The target is an Hpt domain-containing protein from Rhizobiaceae, and the binder is a nanobody. The site is mostly helical, with a hydrophobic middle and polar and charged side chains around it.

Target sequence: MPAYAIAFNRPETECRMTSAERPIDFDHLARQTMGQKDLEAEVLRLFLRQARDCVRSIHASQGKDRVGIAHTLKGSARGIGAFNVADQAARLEEMPDDAERVEALCEAVVAVENFLLRLSR

Starting nanobody: QVQLQESGGGLVQAGGSLRLSCAASGSTDDLNLAGWYRQAPGKQREFVAISLGVGTSYAGSVKGRFTISRDNAKNTVYLQMNSLEPEDTAVYYCNVQHGVAFYWGQGTQVTVSA

In silico complex, binder last:
């Protein structure tokens, strides 16, 4: 049984978090999934799989091929509310051979993965 | 802004096939998150299929019979529906994401007769 539906509900008493601590905008995700928790979990699973594949492909490519990969990841991230991933993907799209931007995108994806793991324990 | 035009619904006998189309016009950006939902009379709207990037997922009741696909060059999302059953009768809605906004179609009726 997937734990994602339970793990994504945060207490309302949490007053402030940075974007690194909340890498998914769950209000956005709920609007896109009509509040259906099973669908939210499935969309997040699809996103993580795609994001991992994109990062691997970015490391194995350069230049124009990276632009296409970053563009796809940017759109998918916006769709689920992973706005920092989308921002880093957009920055990489602009300068695809910039090693610092590759690292920043990878870190943004890892932050989503770690956040979702913490919610599922 | 994005405008959605759904087509391909209609009346079909059980065991038959239909292909729904959802054409998006307006922006030139690719569709990233797209899905099909349905609502039968007296029921809540339910998930049918979703496409995110290259990944897809399906409701259990349609898995193996329905296929979501898309043509990014035409900004069009498809739902191929095979082995249709009377329980598939519903209004089918497409849903797409573009930029930060999410858009719904007006729906297309699918009626499966015994």
């Amino acid at each position: 049984m997937p734990a994602y539906a339970i793990a994504f509900n945060r207490p309302e008493t949490e007053c402030r978090m940075t974007s690194a601590e909340r890498p998914i905008d769950f209000d956005h995700l709920a609007r896109q999934t009509m509040g259906q928790k099973d669908l939210e979990a499935e969309v997040l699973r699809l996103f993580l799989r795609q994001a991992r594949d994109c990062v691997r492909s970015i490391h194995a490519s350069q230049g124009k091929d990276r632009v296409g990969i970053a563009h796809t990841l940017k759109g998918s991230a916006r769709g689920i509310g992973a706005f920092n991933v989308a921002d880093q993907a957009a920055r990489l799209e602009e300068m695809p051979d910039d090693a610092e931007r590759v690292e920043a995108l990878c870190e943004a994806v890892v932050a989503v993965e770690n956040f979702l793991l913490r919610l599922s324990r | 802004q994005v405008q959605l035009q759904e087509s391909g619904g209609g009346l079909v006998q059980a065991g038959g096939s239909l292909r729904l189309s959802c054409a998006a016009s307006g922006s030139t950006d690719d569709l990233n998150l797209a899905g099909w939902y349905r609502q039968a009379p007296g029921k809540q709207r339910e998930f049918v299929a979703i496409s995110l990037g290259v990944g897809t997922s399906y409701a259990g009741s349609v898995k193996g019979r329905f296929t979501i696909s898309r043509d990014n060059a035409k900004n069009t999302v498809y739902l191929q529906m095979n082995s249709l059953e009377p329980e598939d009768t519903a209004v089918y809605y497409c849903n797409v994401q573009h930029g930060v906004a999410f858009y719904w179609g007006q729906g297309t009726q699918v009626t499966v007769s015994a």

Numbering runs sequentially along each chain and follows no antibody scheme. All structures and outcomes here are computed, not measured.

At the start, the binder's framework covers target Met34 and Leu39, its CDR2 loop meets target Glu42, Val43, Leu46 and Phe47, and CDR1 and CDR3 converge on target Gly79. Every mutation is in the binder, and each mutant is built on the running best.

## Leu52→Met and Ser57→Pro

Binder Leu52 rests against target Leu46, Phe47 and Ser76, while binder Ser57 hydrogen-bonds to target Glu42. Would you expect Leu52→Met with Ser57→Pro to loosen the binder's hold?

Yes, the predicted hold loosens, so the starting design stays. Met52 touches target Val43 and makes a backbone hydrogen bond to Ser76, Pro57 lies against target Glu42 and Leu46, and binder Val54 reaches target Gln50. These gains may not repay the lost leucine packing and serine hydrogen bond.

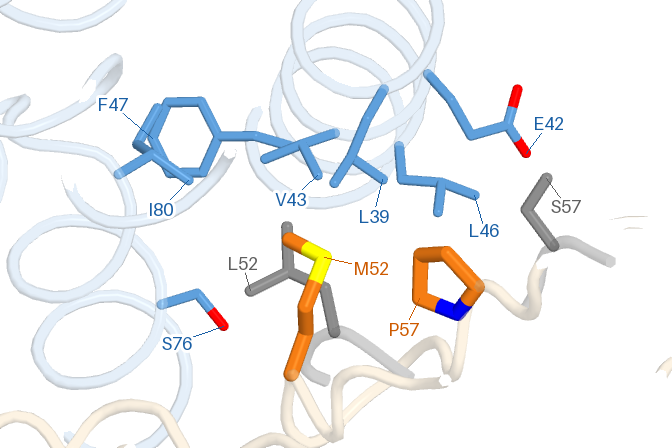
Leu52→Met and Ser57→Pro, with old side chains gray, new ones orange, and target residues including Glu42, Val43 and Leu46 blue. Only one of the repeated predictions is pictured each time, with dashes for its possible hydrogen bonds; the discussion ignores those that don't recur across predictions.

## Gly55→Glu

Binder Gly55 only grazes target Leu46. Is the predicted effect of Gly55→Glu on affinity positive, negative or null?

About null, and the glycine stays. Glu55 leans on target Leu46 and Arg49, forming a salt bridge with the arginine. It also approaches target Asp53, whose like charge may cancel the benefit.

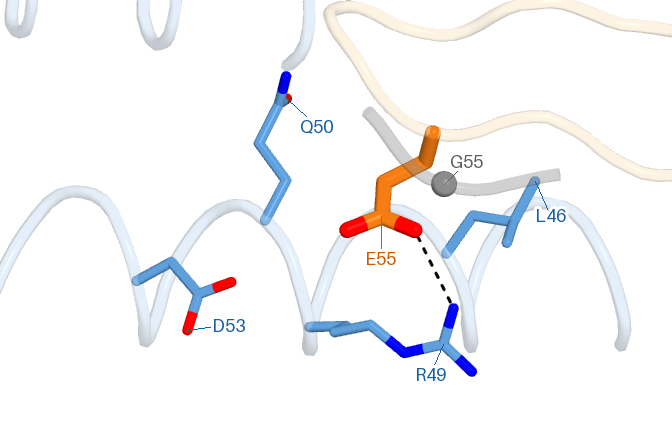
Gly55→Glu beside target Leu46, Arg49, Gln50 and Asp53.

## Asn95→Leu and Phe102→Arg

In CDR3, Phe102 sits against target Gln32, which binder Asn95 just brushes. Is modelled binding lost with Asn95→Leu and Phe102→Arg?

Yes, it declines steeply, and the pair is dropped. The mutant cannot be placed reliably on the target, so its contacts are unknown. Trading an aromatic ring for a charge could be costly, but either mutation may be responsible.

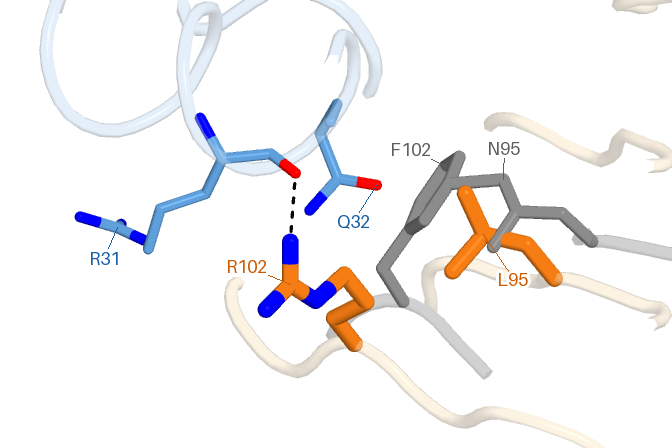
Asn95→Leu and Phe102→Arg with target Arg31 and Gln32.

## Leu52→Pro and Gly53→Asp

Binder Leu52 covers target Leu46, Phe47 and Ser76, and its neighbour Gly53 skims target Gln50 and Ser76. Does the mutant with Leu52→Pro and Gly53→Asp show higher predicted affinity than the running best?

No, far lower, and neither mutation is kept. No trustworthy arrangement of the complex emerges. Adding proline and removing glycine both restrict a backbone, so CDR2 may lose the shape it needs.

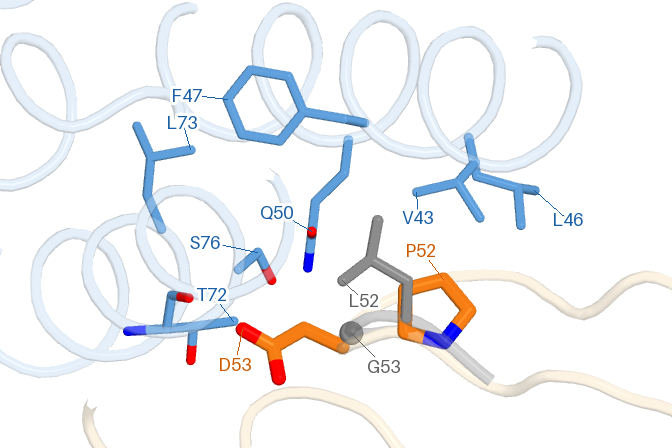
Leu52→Pro and Gly53→Asp, laid onto the earlier design's pose, near target Leu46, Phe47, Gln50 and Ser76.

## Thr56→Glu

Thr56, also in CDR2, has only glancing contact with target Leu46. Would you expect Thr56→Glu to weaken the binder's grip?

No, the computed grip is about the same, and threonine remains. Glu56 likewise hardly reaches target Leu46, which suggests that this side chain contributes little directly.

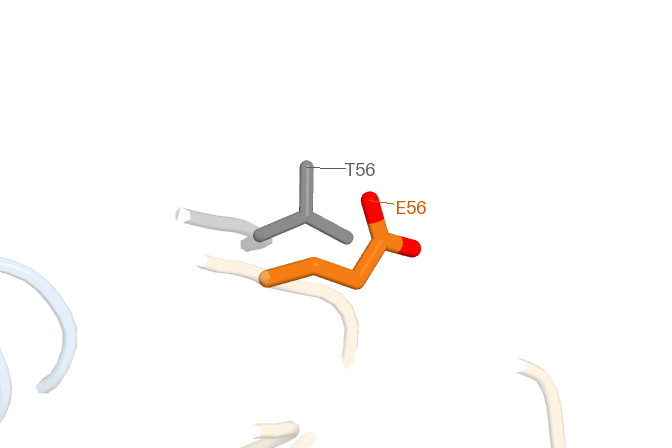
Thr56→Glu, with no target residue close enough to be drawn.

## Asp30→Glu and Leu52→Pro

Asp30 in CDR1 lightly touches target His71, while binder Leu52 still occupies the patch around target Leu46 and Phe47. Is the computed effect of Asp30→Glu with Leu52→Pro on affinity positive, negative or null?

Strongly negative, with no dependable placement on the target, so the pair is discarded. Both mutants carrying Pro52 fare this way, making proline the likely cause, although it is not tested alone.

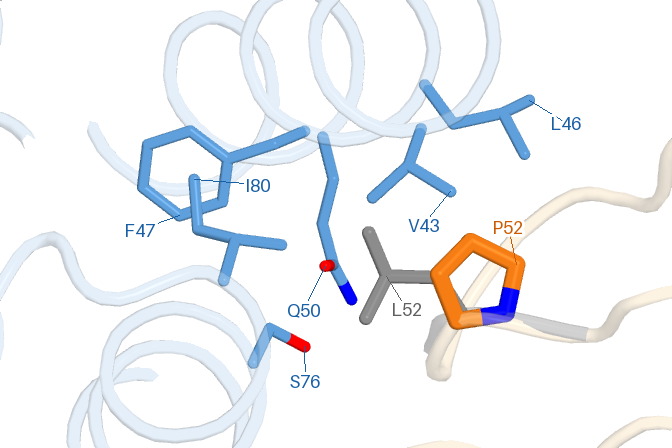
Leu52→Pro, laid onto the earlier design's pose, among target Val43, Leu46, Phe47 and Ser76.

## Ile50→Val and Val54→Pro

Within CDR2, Ile50 presses on target Val43, and Val54 just reaches target Gln50. Is predicted binding lost with Ile50→Val and Val54→Pro?

No, it is gained, and this mutant becomes the running best. Val50 still meets target Val43, while Pro54 has no lasting target contact. The gains lie elsewhere: binder Asp29 hydrogen-bonds to target His71, and binder Asn32 and Val100 touch target Ser76 and Arg78, respectively. A stiffer loop or a smaller side chain may let the binder settle better, but the two effects cannot be separated.

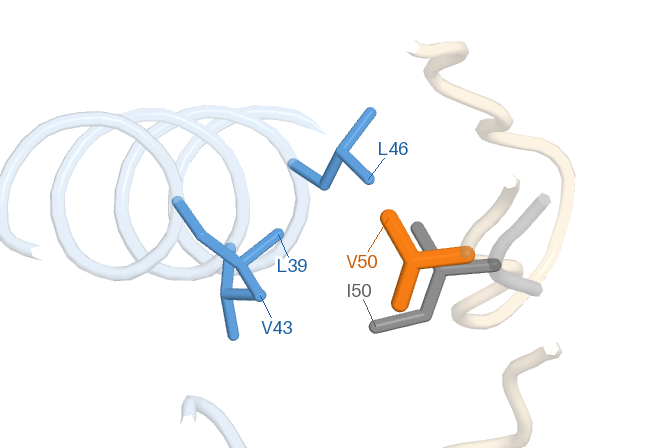
Ile50→Val facing target Leu39, Val43 and Leu46.

## Leu33→Phe and Ser57→Pro

Leu33 in CDR1 now lies on target Val43, and binder Ser57 keeps its hydrogen bond to target Glu42. Do Leu33→Phe and Ser57→Pro enhance modelled affinity over the running best?

No, they diminish it greatly and are left behind. The binder shifts, with Phe33 against target Gln32 and Pro57 against target Leu39, Glu42 and Leu46. CDR1 loses contacts with target His71, Gly75 and Ser76. The ring may be too bulky, and proline cannot replace serine's hydrogen bond.

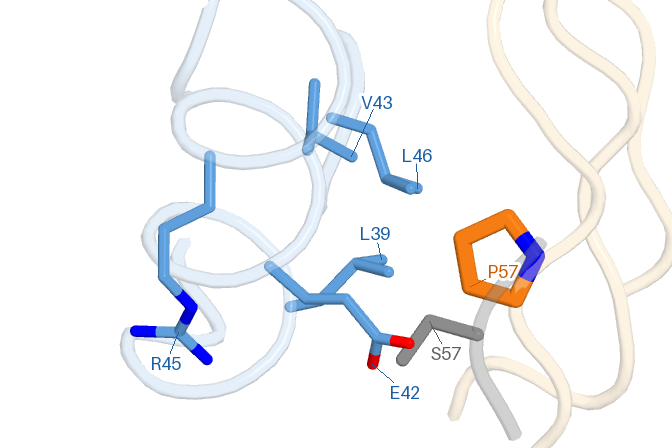
Ser57→Pro near target Leu39, Glu42 and Leu46.

## Phe102→Trp

The ring of Phe102 in CDR3 rests on target Gln32. Would you expect Phe102→Trp to loosen the hold?

No, the predicted hold tightens, and tryptophan is carried forward. Trp102 spans target Gln32 and Thr33, bonds through its own backbone to Gln32, and hydrogen-bonds to the backbone of target Gly79. Binder Asp30 takes over from Asp29 at target His71, and binder Asn32 bonds to the backbone of target Thr72. This single mutation earns the credit, probably because indole offers a broader face and an NH donor that phenylalanine lacks.

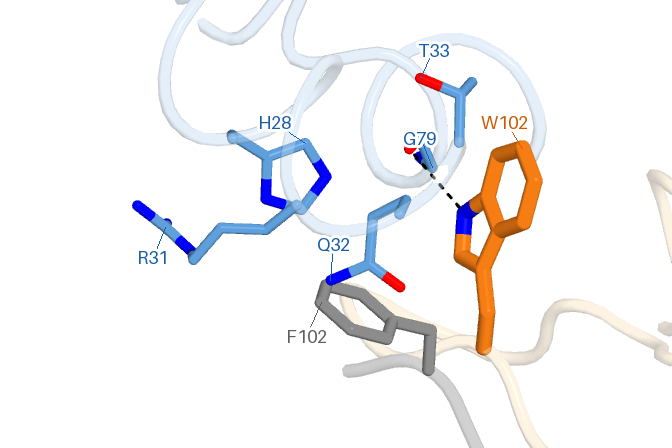
Phe102→Trp beside target Gln32, Thr33 and Gly79.

## Leu52→Ile

In the running best, binder Leu52 nestles against target Leu46 and Phe47. Is the predicted effect of Leu52→Ile on affinity positive, negative or null?

Negative, so leucine stays. Ile52 touches target Val43 and Leu46 but misses Phe47, and the CDR1 hydrogen bonds to target His71 and Thr72 disappear. The two side chains are isomers, so shape apparently matters here as well as hydrophobicity.

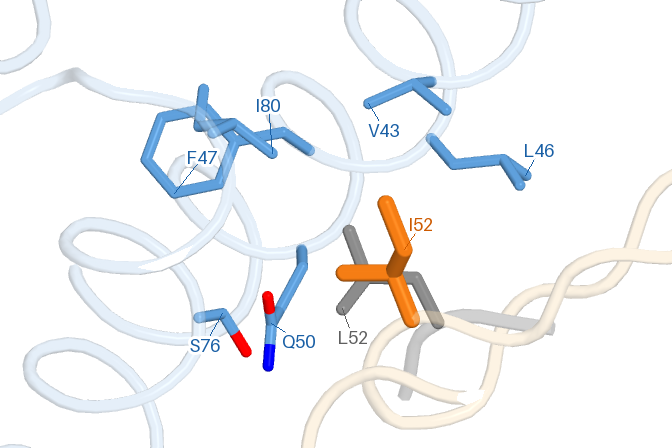
Leu52→Ile among target Val43, Leu46 and Phe47.

## Thr56→Ile and Ala101→Thr

Binder Thr56 brushes target Arg45 and Leu46, and Ala101 in CDR3 grazes target Gln32. Is computed binding lost with Thr56→Ile and Ala101→Thr?

No, it improves, and both join the running best. Neither new side chain does more than skim the target. Binder Ser57 gains a hydrogen bond to target Arg45 and Trp102 reaches target Leu29 and Leu39, while binder Asn32 lets go of target Thr72 and Ser76. The mutated residues' own contacts do not explain the gain.

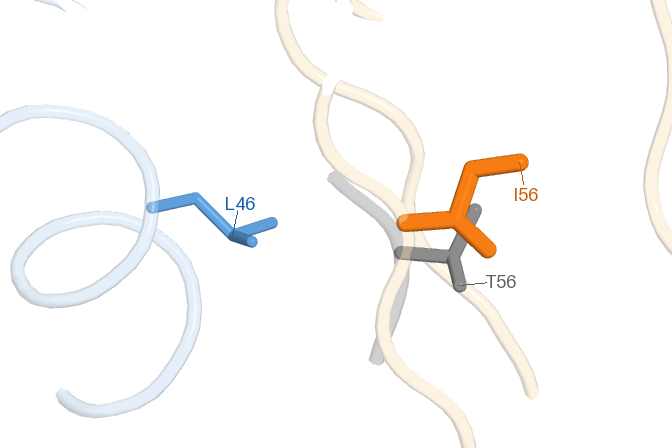
Thr56→Ile next to target Leu46.

## Thr28→Val

Thr28 in CDR1 has no consistent contact with the target. Does the Thr28→Val mutant show higher predicted affinity than the running best?

No, it is comparable, and is not kept. Valine makes no regular contact either, so exchanging a hydroxyl for a methyl presumably matters little here.

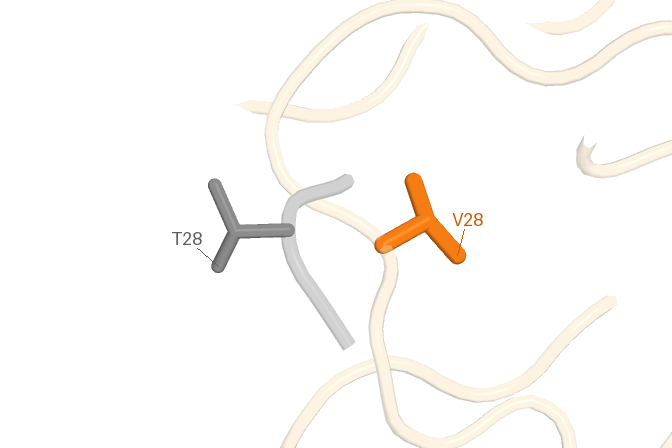
Thr28→Val, with no target residue near enough to show.

## Ala34→Val and Val50→Ile

Ala34 in CDR1 makes no lasting target contact, and binder Val50 now touches target Leu39. Would you expect Ala34→Val with Val50→Ile to slacken the grip?

No, the modelled grip tightens, and both are kept. Val34 stays off the target, but the restored Ile50 spreads across target Leu39, Glu42, Val43 and Leu46. Binder Asn32 gains hydrogen bonds to target Ser76 and the Thr72 backbone, though a few contacts go, including the bond from binder Ser57 to target Arg45. Isoleucine plausibly fills this patch better, while Val34 may help from within the nanobody.

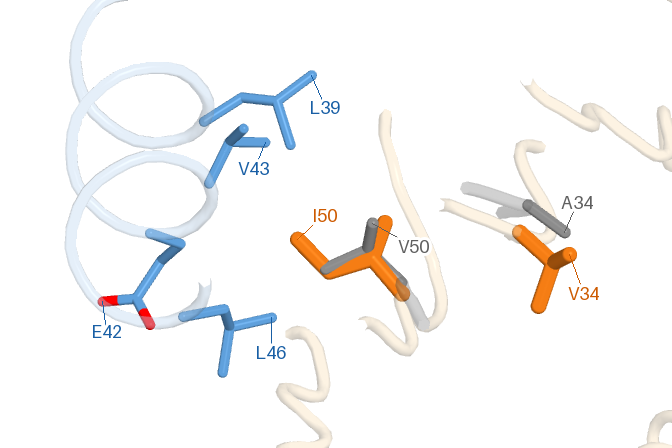
Ala34→Val and Val50→Ile with target Leu39, Glu42, Val43 and Leu46.

## Gly55→Asp and Val100→Glu

Binder Gly55 skims target Leu46 and Arg49, and Val100 in CDR3 leans on target Arg78. Is the expected effect of Gly55→Asp with Val100→Glu on affinity positive, negative or null?

Negative, and the running best stands. Asp55 forms a salt bridge with target Arg49 but sits near the like charge of target Asp53. Glu100 leaves target Arg78 for Phe83 and makes a backbone hydrogen bond to target His28. Binder Asn32 loses its bonds to target Thr72 and Ser76, and Pro54 its contact with target Arg49. Repulsion and these losses may outweigh the salt bridge.

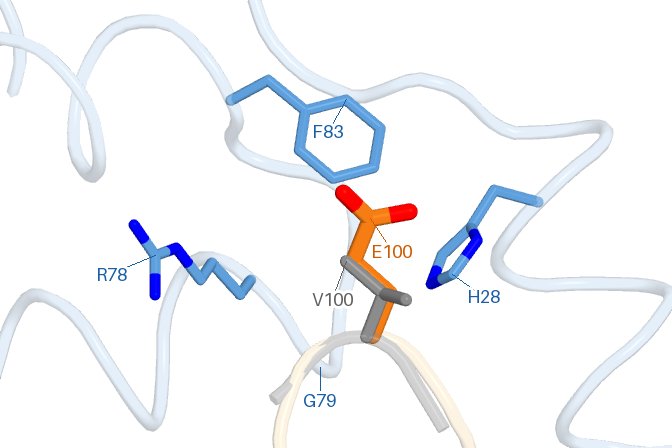
Val100→Glu near target His28, Arg78, Gly79 and Phe83.

## Gly55→Tyr and Ser57→Asn

Binder Gly55 again lies just within reach of target Leu46 and Arg49, while binder Ser57 touches and hydrogen-bonds to target Glu42. Is predicted binding lost with Gly55→Tyr and Ser57→Asn?

Yes, it declines, and both are set aside. Tyr55 covers target Arg49, Gln50 and Asp53, hydrogen-bonding to the last, and Asn57 keeps the bond to target Glu42. Despite further gains elsewhere, binder Asn32 loses its bonds to target Thr72 and Ser76, and binder Arg45 its bond to target Gln36. Added bulk in CDR2 may unsettle the rest of the interface.

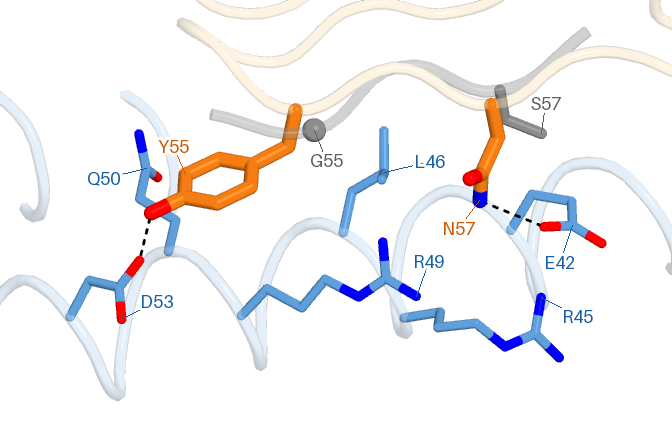
Gly55→Tyr and Ser57→Asn along target Glu42, Leu46, Arg49, Gln50 and Asp53.

## Leu52→Trp and Gly99→Gln

Binder Leu52 contacts target Leu46, Phe47 and Gln50, and Gly99 in CDR3 shares a backbone-to-backbone hydrogen bond with target Gly79. Do Leu52→Trp and Gly99→Gln enhance computed affinity over the running best?

No, it falls sharply, and neither is retained. Trp52 reaches target Val43, Leu46, Phe47, Ser76 and Ile80, but Gln99 loses the backbone bond and merely brushes target Gly75, Arg78 and Gly79. Binder Arg45 also parts from target Met34 and Gln36. Either larger residue could be preventing a close fit.

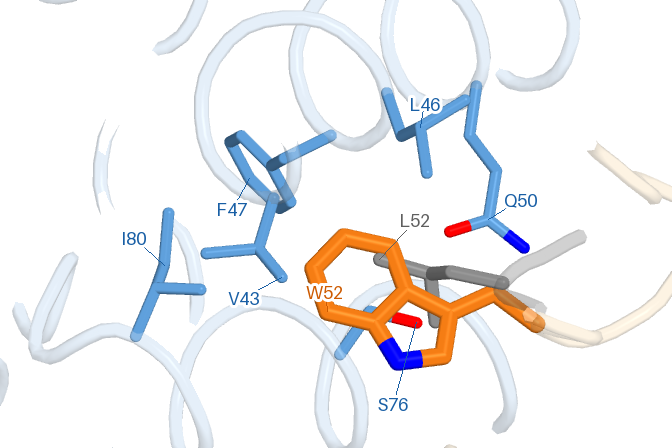
Leu52→Trp among target Val43, Leu46, Phe47, Ser76 and Ile80.

## What the target asks of a binder

The overall best design carries Ala34→Val, Val54→Pro, Thr56→Ile, Ala101→Thr and Phe102→Trp, with position 50 back at isoleucine. It is predicted to bind far better than the start, and its interface is modelled with confidence.

Final nanobody: QVQLQESGGGLVQAGGSLRLSCAASGSTDDLNLVGWYRQAPGKQREFVAISLGPGISYAGSVKGRFTISRDNAKNTVYLQMNSLEPEDTAVYYCNVQHGVTWYWGQGTQVTVSA

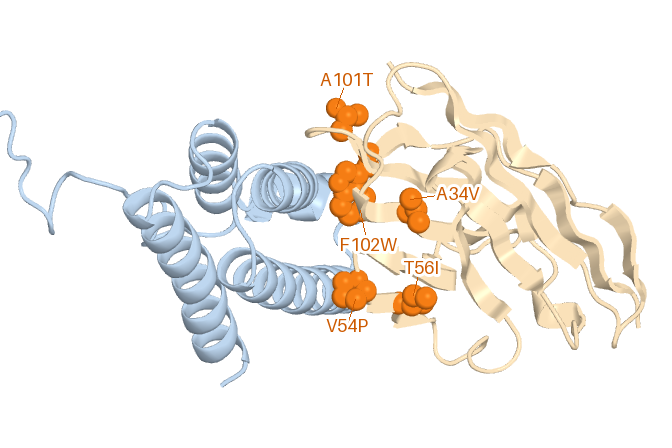
The whole final complex, with the target pale blue, the binder pale orange, and side chains that differ from the start as orange spheres.

The predictions favor a closely fitted aliphatic core, with binder Leu33, Ile50 and Leu52 over target Leu39, Val43, Leu46 and Phe47. Framework Tyr37, Arg45, Phe47 and Trp104 extend that cover around target Met34 and Leu39. The clearest single gain is tryptophan at binder position 102, which combines broad packing with a hydrogen bond to the backbone of target Gly79.

Around that core, they favor polar partners: binder Ser57 for target Glu42, Asp30 for target His71, Asn32 for target Thr72 and Ser76, and Gln97 for target Gly75, with binder Gly99 close against the target backbone. Binder Val34, Pro54, Ile56 and Thr101 belong to favored mutants, though none is tested alone.

The predictions argue against replacing binder Leu52, even with isoleucine. With less certainty, since these mutations come in pairs, they disfavor proline at binder position 57, bulk at 33 or 99, and charge at 100 or 102. An acid at 55 brings no predicted gain despite its salt bridge, so a new contact is best judged together with its neighbours and with whatever the rest of the interface gives up.